A site built mostly from helices and a short strand poses an awkward chemical problem when greasy side chains lie among polar and charged ones. A binder has to cover the hydrocarbon without stranding polar groups that would otherwise be bonded to water. Here that site belongs to a plasmid stabilization protein from Bacteroidota, and the binder is a nanobody.

The target sequence, which may be one domain of the protein: MVTNNIEIVWTKPAQNQLREIYKYISKESIQNATRVINDLTHAVANIANHPEKHKIDQYKTDNDGTYRASEKHHFRVSYRNENQIIRILRIRHTKMNP

The starting nanobody: AVQLQASGGGFVQPGGSLRLSCAASGFTSSIHSMGWFRQAPGKEREFVSAINNLLGLTYYADSVKGRFTISRDNSKNTVYLQMNSLRAEDTATYYCAASRDVIGTGPSDFDYWGQGTQVTVSS

Folding the sequences together gives this model.
Amino acid sequence: MVTNNIEIVWTKPAQNQLREIYKYISKESIQNATRVINDLTHAVANIANHPEKHKIDQYKTDNDGTYRASEKHHFRVSYRNENQIIRILRIRHTKMNP
Amino acid sequence: AVQLQASGGGFVQPGGSLRLSCAASGFTSSIHSMGWFRQAPGKEREFVSAINNLLGLTYYADSVKGRFTISRDNSKNTVYLQMNSLRAEDTATYYCAASRDVIGTGPSDFDYWGQGTQVTVSS
């Protein structure tokens, strides 16, 4: 019933990976890099509405059910939902190591 | 909702400097970019500068590069526009804007707008 005040925290590794994705795509198309980055961050913002809707991260060892993943534009966003804090852990291409 | 409060405008001679500030309040957790637009009478609102918090990137219109610097307070709720070497053509109402997008420079890319602050550059 209460869905407000869920905090999203971007870890340093996730921020670095987002920057690397931007740089990589920008070499061929700044317009596409912009679209992908904005779509990924909007998808992350929407996690707060339904934080347990996405699949449990199958690639996280010893997962107690708090590690989840969401996919957009062939990228997997891995996060951990702990109480009212969603921590963004990684962003990786779905054709690479999760 | 997000509210934006801009300040720091005023009168200045050509070659002078001003520093604008914009404080964001309300529900700011999804704001990833903040910036400035300006509008002179009879003209369309135009992009001046923006900064995003996730990529650490800054953007400038060609007309202000080298003269204006955008920066962000450590609090993450306030951005500044340091305007140096001001010219008569910089005269305009300056509007602070905020976006849920990380990267955007068009008016349609910004979701929230402040009231504006007047900058007048004249001898």
């Amino acid at each position: 019933m209460v869905t407000n005040n869920i905090e999203i925290v971007w870890t340093k590794p996730a921020q670095n990976q987002l920057r690397e994705i931007y740089k990589y795509i920008s070499k061929e198309s700044i317009q596409n890099a912009t679209r992908v980055i904005n779509d990924l961050t909007h998808a992350v913002a929407n996690i707060a509405n339904h934080p347990e809707k996405h699949k449990i991260d199958q690639y996280k060892t010893d997962n107690d059910g708090t590690y989840r993943a969401s996919e957009k534009h062939h990228f997997r966003v891995s996060y951990r939902n702990e109480n009212q804090i969603i921590r963004i852990l990684r962003i990786r291409h779905t054709k690479m190591n999760p | 909702a997000v509210q934006l409060q801009a300040s720091g405008g005023g009168f200045v001679q050509p070659g002078g400097s001003l520093r604008l500030s914009c404080a964001a309040s309300g529900f700011t957790s999804s704001i990833h970019s903040m910036g400035w637009f300006r509008q002179a009478p009879g003209k369309e609102r135009e992009f001046v500068s923006a900064i995003n918090n996730l990529l650490g990137l800054t953007y400038y219109a060609d007309s202000v590069k080298g003269r204006f610097t955008i920066s962000r307070d450590n609090s993450k709720n306030t951005v500044y526009l340091q305007m140096n070497s001001l010219r008569a053509e910089d005269t305009a109402t300056y509007y602070c804007a905020a976006s849920r997008d990380v990267i955007g420079t068009g008016p349609s890319d910004f979701d929230y707008w402040g009231q504006g602050t007047q900058v007048t550059v004249s001898s």

Every structure and every effect on binding described here is computed, so each is a plausible guess and none is a measurement. Residues are numbered sequentially along each chain, without an antibody numbering scheme.

At the start, the nanobody leans on its binding loops CDR2 and CDR3. In CDR2, Leu54 rests against the target's Trp10, Gln15 and Leu18, while Leu55 meets the target's Leu18 and Arg19 and makes a backbone hydrogen bond to that arginine. In CDR3, Asp101 touches target Asn38 and hydrogen bonds to His42. Binder Val102 lies against target Ile37 and Thr41, binder Ile103 lies against target Tyr22, Thr34 and Ile37, and both make backbone hydrogen bonds to Asn38. Each variant is built on the current lead, which is initially this design.

Leucine in place of Asp101 seems inconsequential for predicted binding. The leucine still touches target Asn38 but cannot hydrogen bond to His42, and binder Ile103 loses its contact with target Ile37. The hydrogen bond apparently adds little on balance, and the current lead keeps its aspartate.

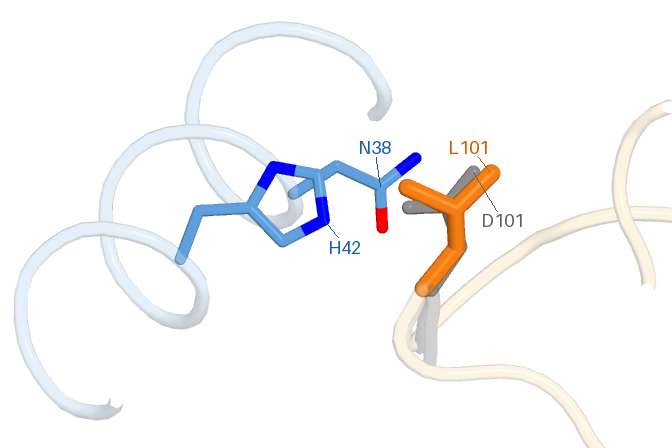
Leucine in place of Asp101 beside target Asn38 and His42, with the old side chain gray, the new one orange and target residues blue. In every panel, a dashed line is a polar contact in that particular model; the text counts only contacts that most of the models share.

If the binder takes on serine in place of Leu54 and valine in place of Ile103, its engagement with the target is expected to suffer. The variant cannot be placed reliably, so its contacts are unknown. Both mutations remove hydrocarbon, one near target Trp10 and Leu18 and the other near Tyr22 and Ile37, and either could be responsible.

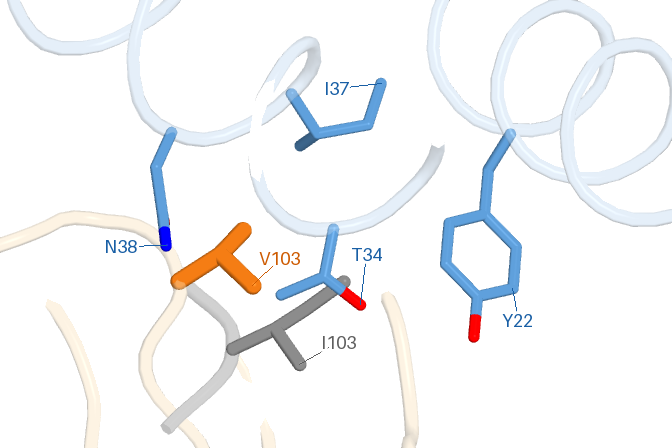
Valine in place of Ile103, with target Tyr22, Thr34, Ile37 and Asn38.

The computed outcome of asparagine in place of Asp101 is a complex about as stable as before. The amide keeps the contact with target Asn38 and the hydrogen bond to His42, which suggests that the negative charge is dispensable. Elsewhere, binder Phe27 reaches target Asn5 and binder His32 reaches Trp10, but the current lead stands.

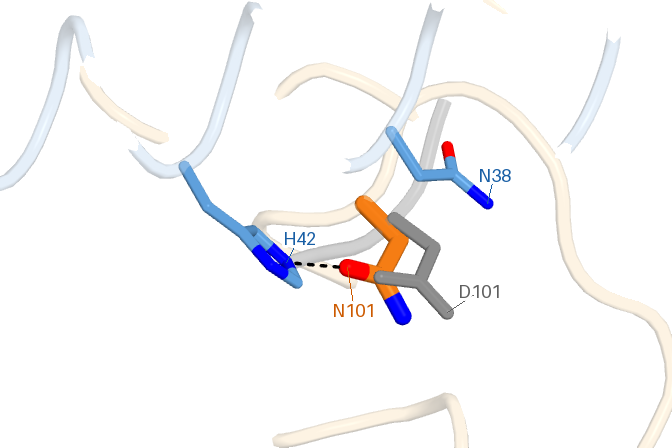
Asparagine in place of Asp101, next to target Asn38 and His42.

The short version for serine in place of Leu54 with glutamate in place of Asp101 is weaker predicted binding. No trustworthy bound arrangement emerges. Serine is the natural suspect, being a small, polar substitute for a leucine that covered target Trp10 and Leu18, but neither mutation is tested alone.

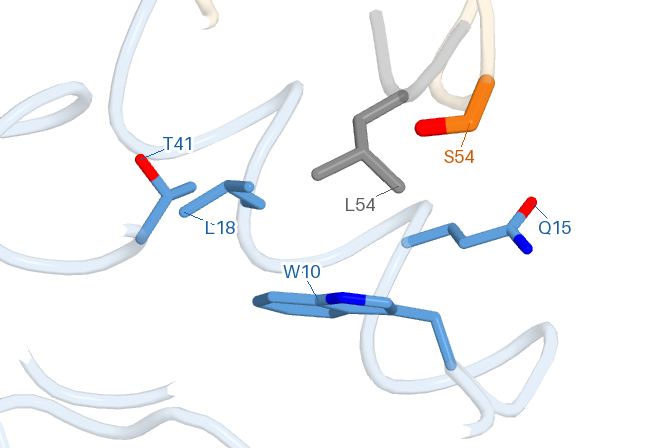
Serine in place of Leu54, among target Trp10, Gln15, Leu18 and Thr41.

With tryptophan in place of Ile103, the nanobody is predicted to be a poorer binder than the current lead. Its position on the target becomes uncertain. Isoleucine fits against target Tyr22, Thr34 and Ile37, and a broad, rigid indole may be unable to settle there while the backbone stays bonded to Asn38.

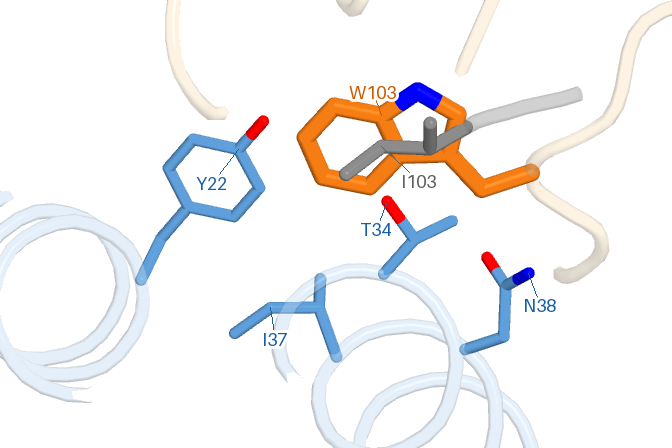
Tryptophan in place of Ile103, with target Tyr22, Thr34, Ile37 and Asn38.

Threonine in place of Asp101 appears to make no real difference to modelled binding. It lies against target Asn38 and His42 without the old hydrogen bond, and binder Phe27 picks up a contact with target Asn5. Position 101 looks tolerant of quite different side chains, though this one is not adopted.

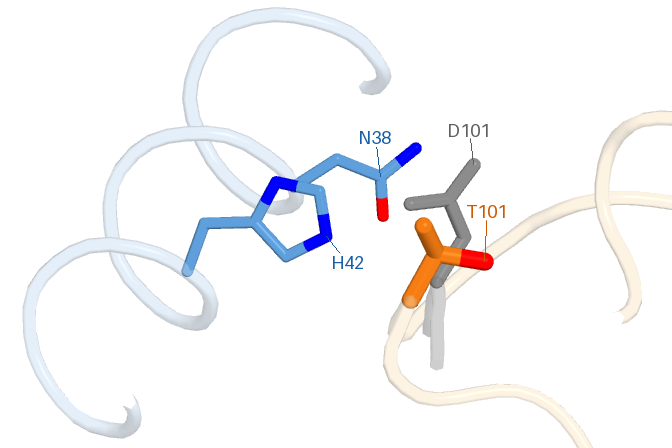
Threonine in place of Asp101, alongside target Asn38 and His42.

Give the binder lysine in place of Asp101, and its hold on the target is predicted to improve. Lysine keeps the contact with target Asn38 and gives up the hydrogen bond to His42, so the contacts alone do not explain the gain. Longer-range electrostatics might contribute, since the neutral replacements bring no benefit, but no salt bridge appears. This variant becomes the current lead, and Lys101 is carried forward.

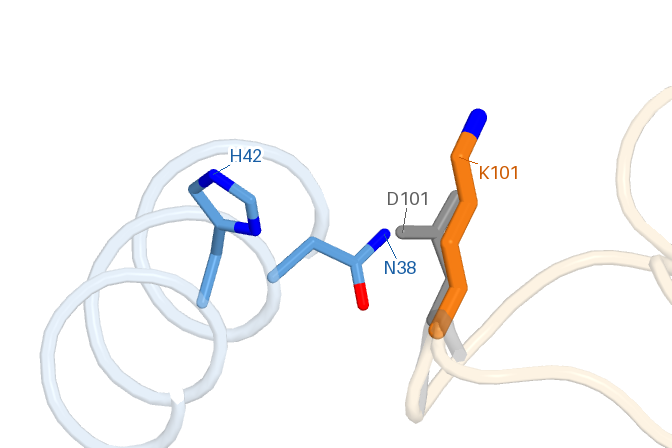
Lysine in place of Asp101, near target Asn38 and His42.

The predicted result of methionine in place of Val102 is a less stable complex. Methionine retains valine's contacts with target Ile37, Thr41 and Asn38 and stretches on to Trp10 and Leu18. Meanwhile, binder Leu54 loses target Leu18, and binder Leu55 loses a contact with Tyr22 that it has in the current lead. The longer side chain seems to crowd CDR2, gaining contacts at its neighbors' expense.

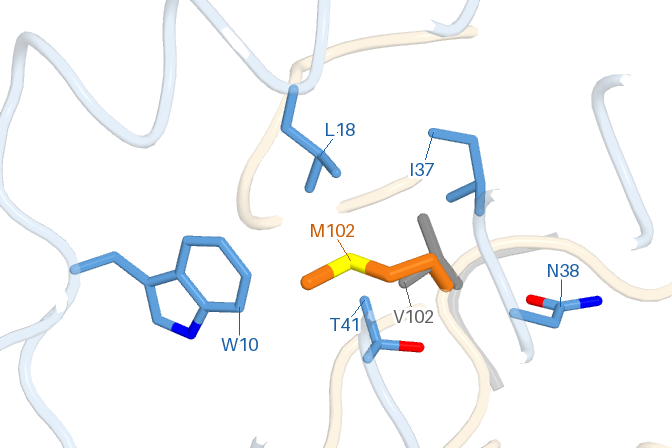
Methionine in place of Val102, with target Trp10, Leu18, Ile37, Asn38 and Thr41.

In brief, threonine in place of Ile103 means worse expected binding. There is no dependable structure to inspect. Threonine branches at the same carbon as isoleucine but is shorter and carries a hydroxyl, which probably makes it a poor partner for the target's Tyr22 ring and Ile37.

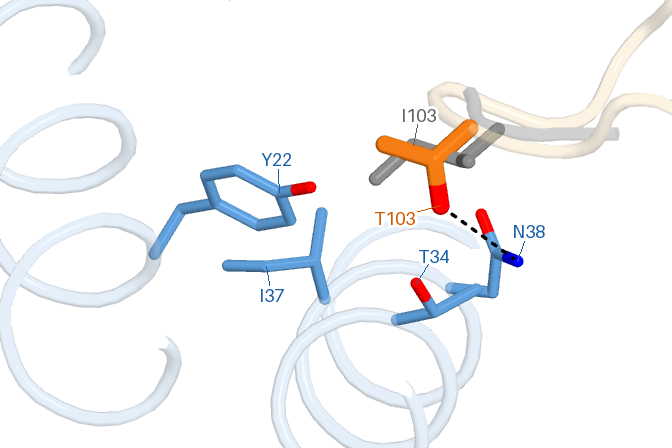
Threonine in place of Ile103, with target Tyr22, Thr34, Ile37 and Asn38.

Histidine in place of Leu55 makes for a far poorer predicted binder than the current lead. The leucine nestles against target Leu18, Arg19 and Tyr22, whereas the histidine variant finds no convincing placement. A flat, polar ring is presumably ill suited to a surface made of leucine, an aromatic ring and the hydrocarbon stem of arginine.

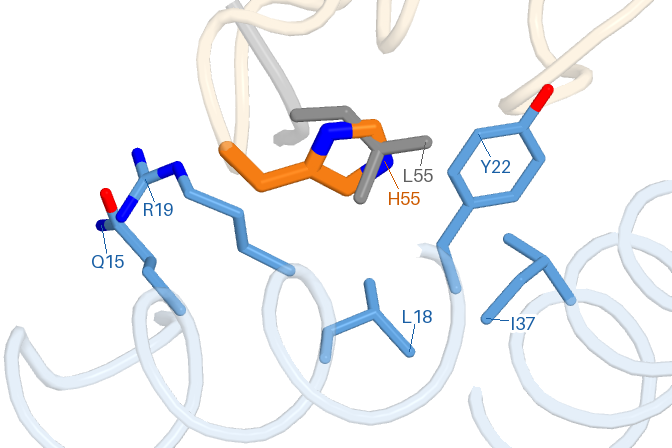
Histidine in place of Leu55, among target Gln15, Leu18, Arg19, Tyr22 and Ile37.

It seems that phenylalanine in place of Leu57 has little bearing on computed binding. Either side chain at this CDR2 position leans on target Tyr22, and the ring finds no new partner. Pairing aromatic groups brings no evident advantage here, so Leu57 stays.

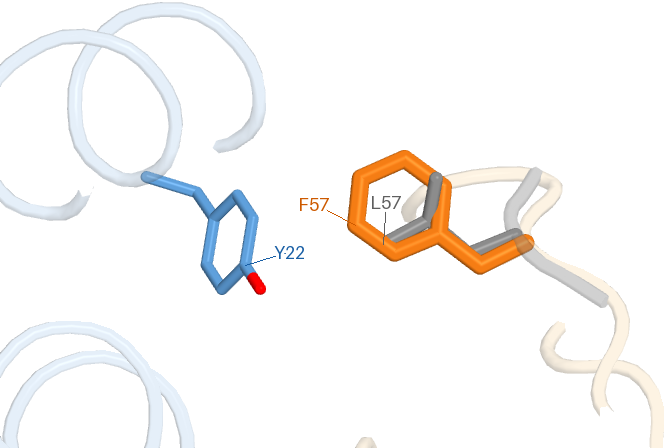
Phenylalanine in place of Leu57, beside target Tyr22.

If the current lead takes aspartate in place of Lys101 and threonine in place of Ile103, its binding is expected to be impaired. The bound geometry is too uncertain to say what becomes of the contacts around target Ile37 and Asn38. The result does agree with the single mutations, since aspartate trails lysine at 101 and threonine trails isoleucine at 103.

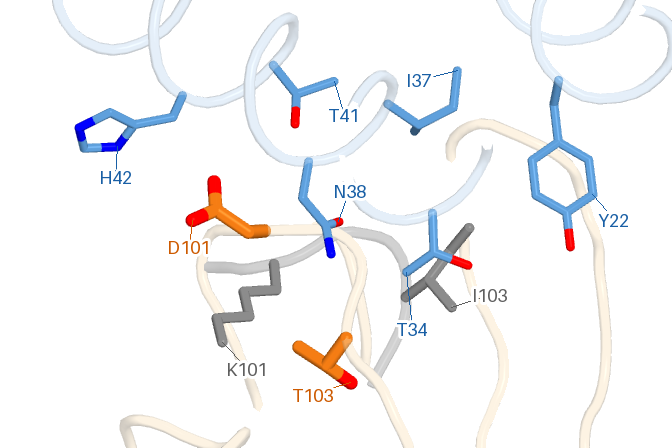
Aspartate in place of Lys101 and threonine in place of Ile103, laid onto the earlier design's pose near target Tyr22, Thr34, Ile37, Asn38, Thr41 and His42.

The modelled effect of threonine in place of Ser30 is to stabilize the complex. This CDR1 serine has no lasting contact with the target, but threonine, with its extra methyl group, touches Ala45. Next door, binder Ser29 gains a hydrogen bond to the backbone of Ile8 in the target's strand. The added packing may steady the loop enough for that bond to form. Thr30 joins Lys101 in the current lead.

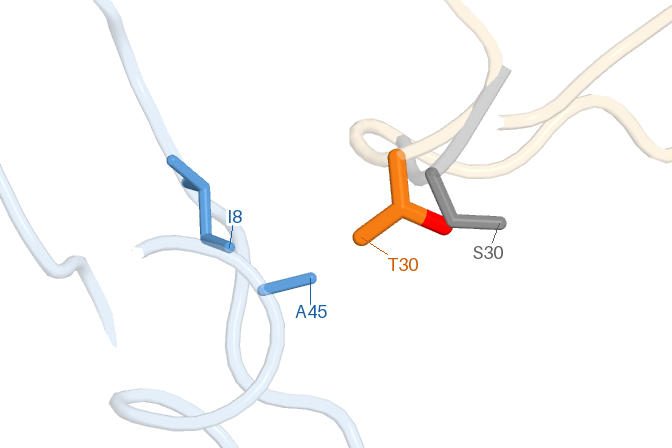
Threonine in place of Ser30, with target Ile8 and Ala45.

The upshot for isoleucine in place of Leu54 with aspartate in place of Leu55 is much worse predicted binding. Ile54 keeps target Trp10 and Leu18 and trades Gln15 for Thr41. Asp55 touches target Gln15 and forms a salt bridge with Arg19, but leucine's packing against Leu18, Arg19 and Tyr22 is gone, along with its backbone hydrogen bond. In CDR1, His32 gains target Thr41 while Ser29 and Thr30 let go of Ile8 and Ala45. The blame cannot be divided between the mutations, but the salt bridge apparently fails to repay the losses.

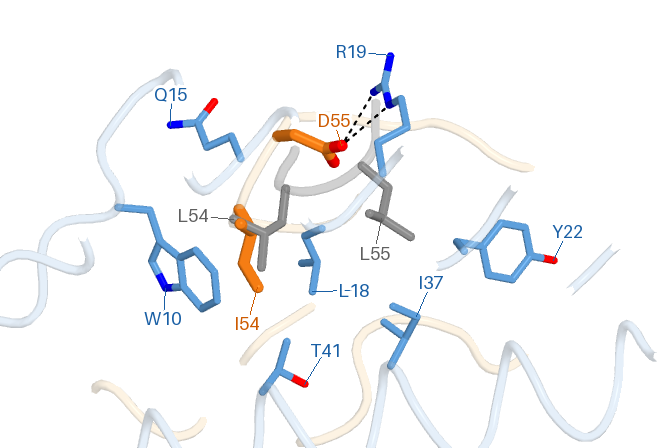
Isoleucine in place of Leu54 and aspartate in place of Leu55, with target residues including Trp10, Gln15, Leu18, Arg19 and Tyr22.

With methionine in place of Ile103, the nanobody is computed to bind far less well than the current lead. Methionine touches the same target residues, Tyr22, Thr34 and Ile37, and keeps the backbone hydrogen bond to Asn38, so the contacts leave the drop unexplained. Taken with the other replacements here, it suggests that isoleucine's particular shape matters as well as its greasiness.

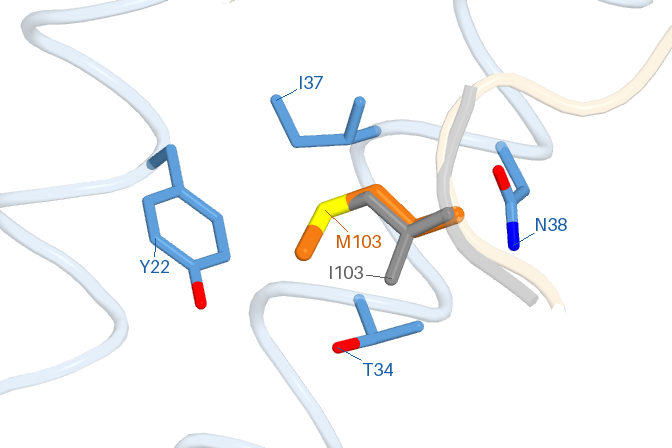
Methionine in place of Ile103, with target Tyr22, Thr34, Ile37 and Asn38.

Alanine in place of Ser33 appears strongly unfavorable to predicted binding. Neither residue makes a consistent contact with the target, yet binder Ser29 loses its packing and hydrogen bond with target Ile8, and binder Thr30 loses Ala45. The Ser33 hydroxyl may help hold CDR1 in shape from within the nanobody.

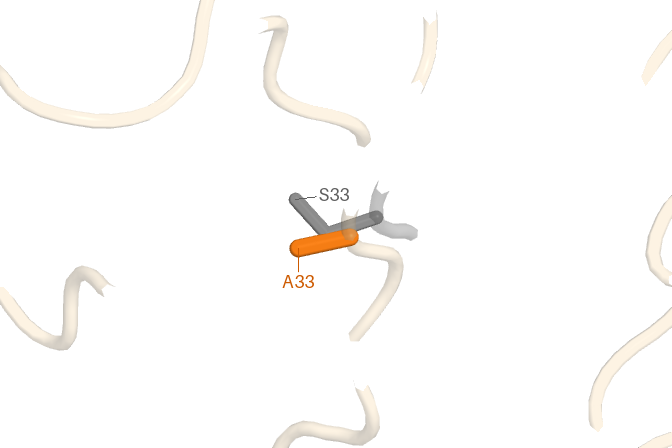
Alanine in place of Ser33, with no target residue close enough to be drawn.

If the binder takes on aspartate in place of Asn52 and glutamate in place of Gly56, its engagement with the target is predicted to strengthen. Gly56 only grazes target Arg19, whereas glutamate forms a salt bridge with it, and binder Leu55 keeps its packing next door. Position 52 has no persistent target contact before or after. The salt bridge is an appealing explanation, but the mutations arrive together and Asp52 could help indirectly. Both are kept.

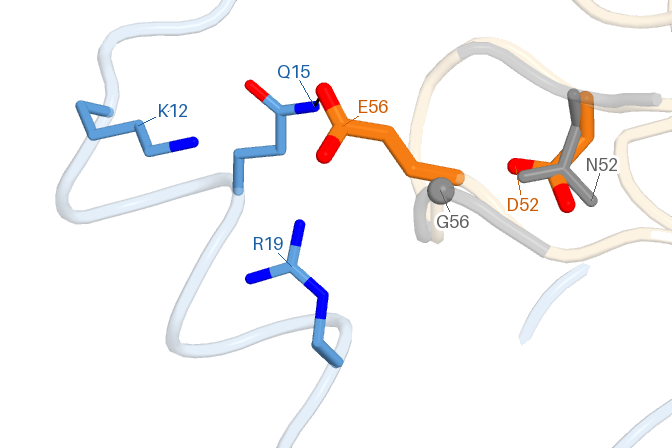
Glutamate in place of Gly56 and aspartate in place of Asn52, with target Lys12, Gln15 and Arg19.

The variant with Asp52 and Glu56 is the best overall, and it is predicted to bind far better than the starting design, with a confidently modelled interface. It carries threonine in place of Ser30, aspartate in place of Asn52, glutamate in place of Gly56 and lysine in place of Asp101.

Its sequence: AVQLQASGGGFVQPGGSLRLSCAASGFTSTIHSMGWFRQAPGKEREFVSAIDNLLELTYYADSVKGRFTISRDNSKNTVYLQMNSLRAEDTATYYCAASRKVIGTGPSDFDYWGQGTQVTVSS

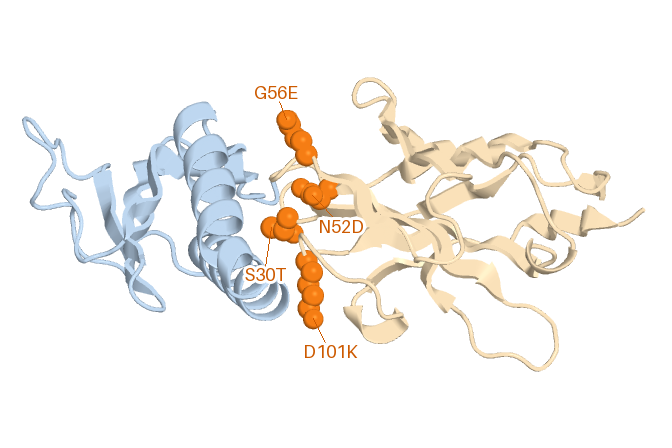
The whole final complex, with the target pale blue, the binder pale orange and the side chains that differ from the start as orange spheres.

What the predictions favor against this target is a closely fitted hydrophobic center. On the binder, that means Leu54 against target Trp10 and Leu18, Leu55 against Leu18, Arg19 and Tyr22, and Val102 and Ile103 around Ile37, with their backbone hydrogen bonds to Asn38. Position 57 can meet target Tyr22 with either leucine or phenylalanine.

The computed gains lie around that center. The predictions prefer threonine at binder position 30 to reach target Ala45, with Ser29 bonding to the strand and Ser33 retained. They favor lysine at the otherwise forgiving position 101, and the acidic pair Asp52 and Glu56, the latter facing target Arg19. They argue against lengthening Val102 to methionine, replacing Ile103 with something bulkier, more flexible or more polar, and giving up Leu54 or Leu55 for a polar side chain, even one that offers a salt bridge.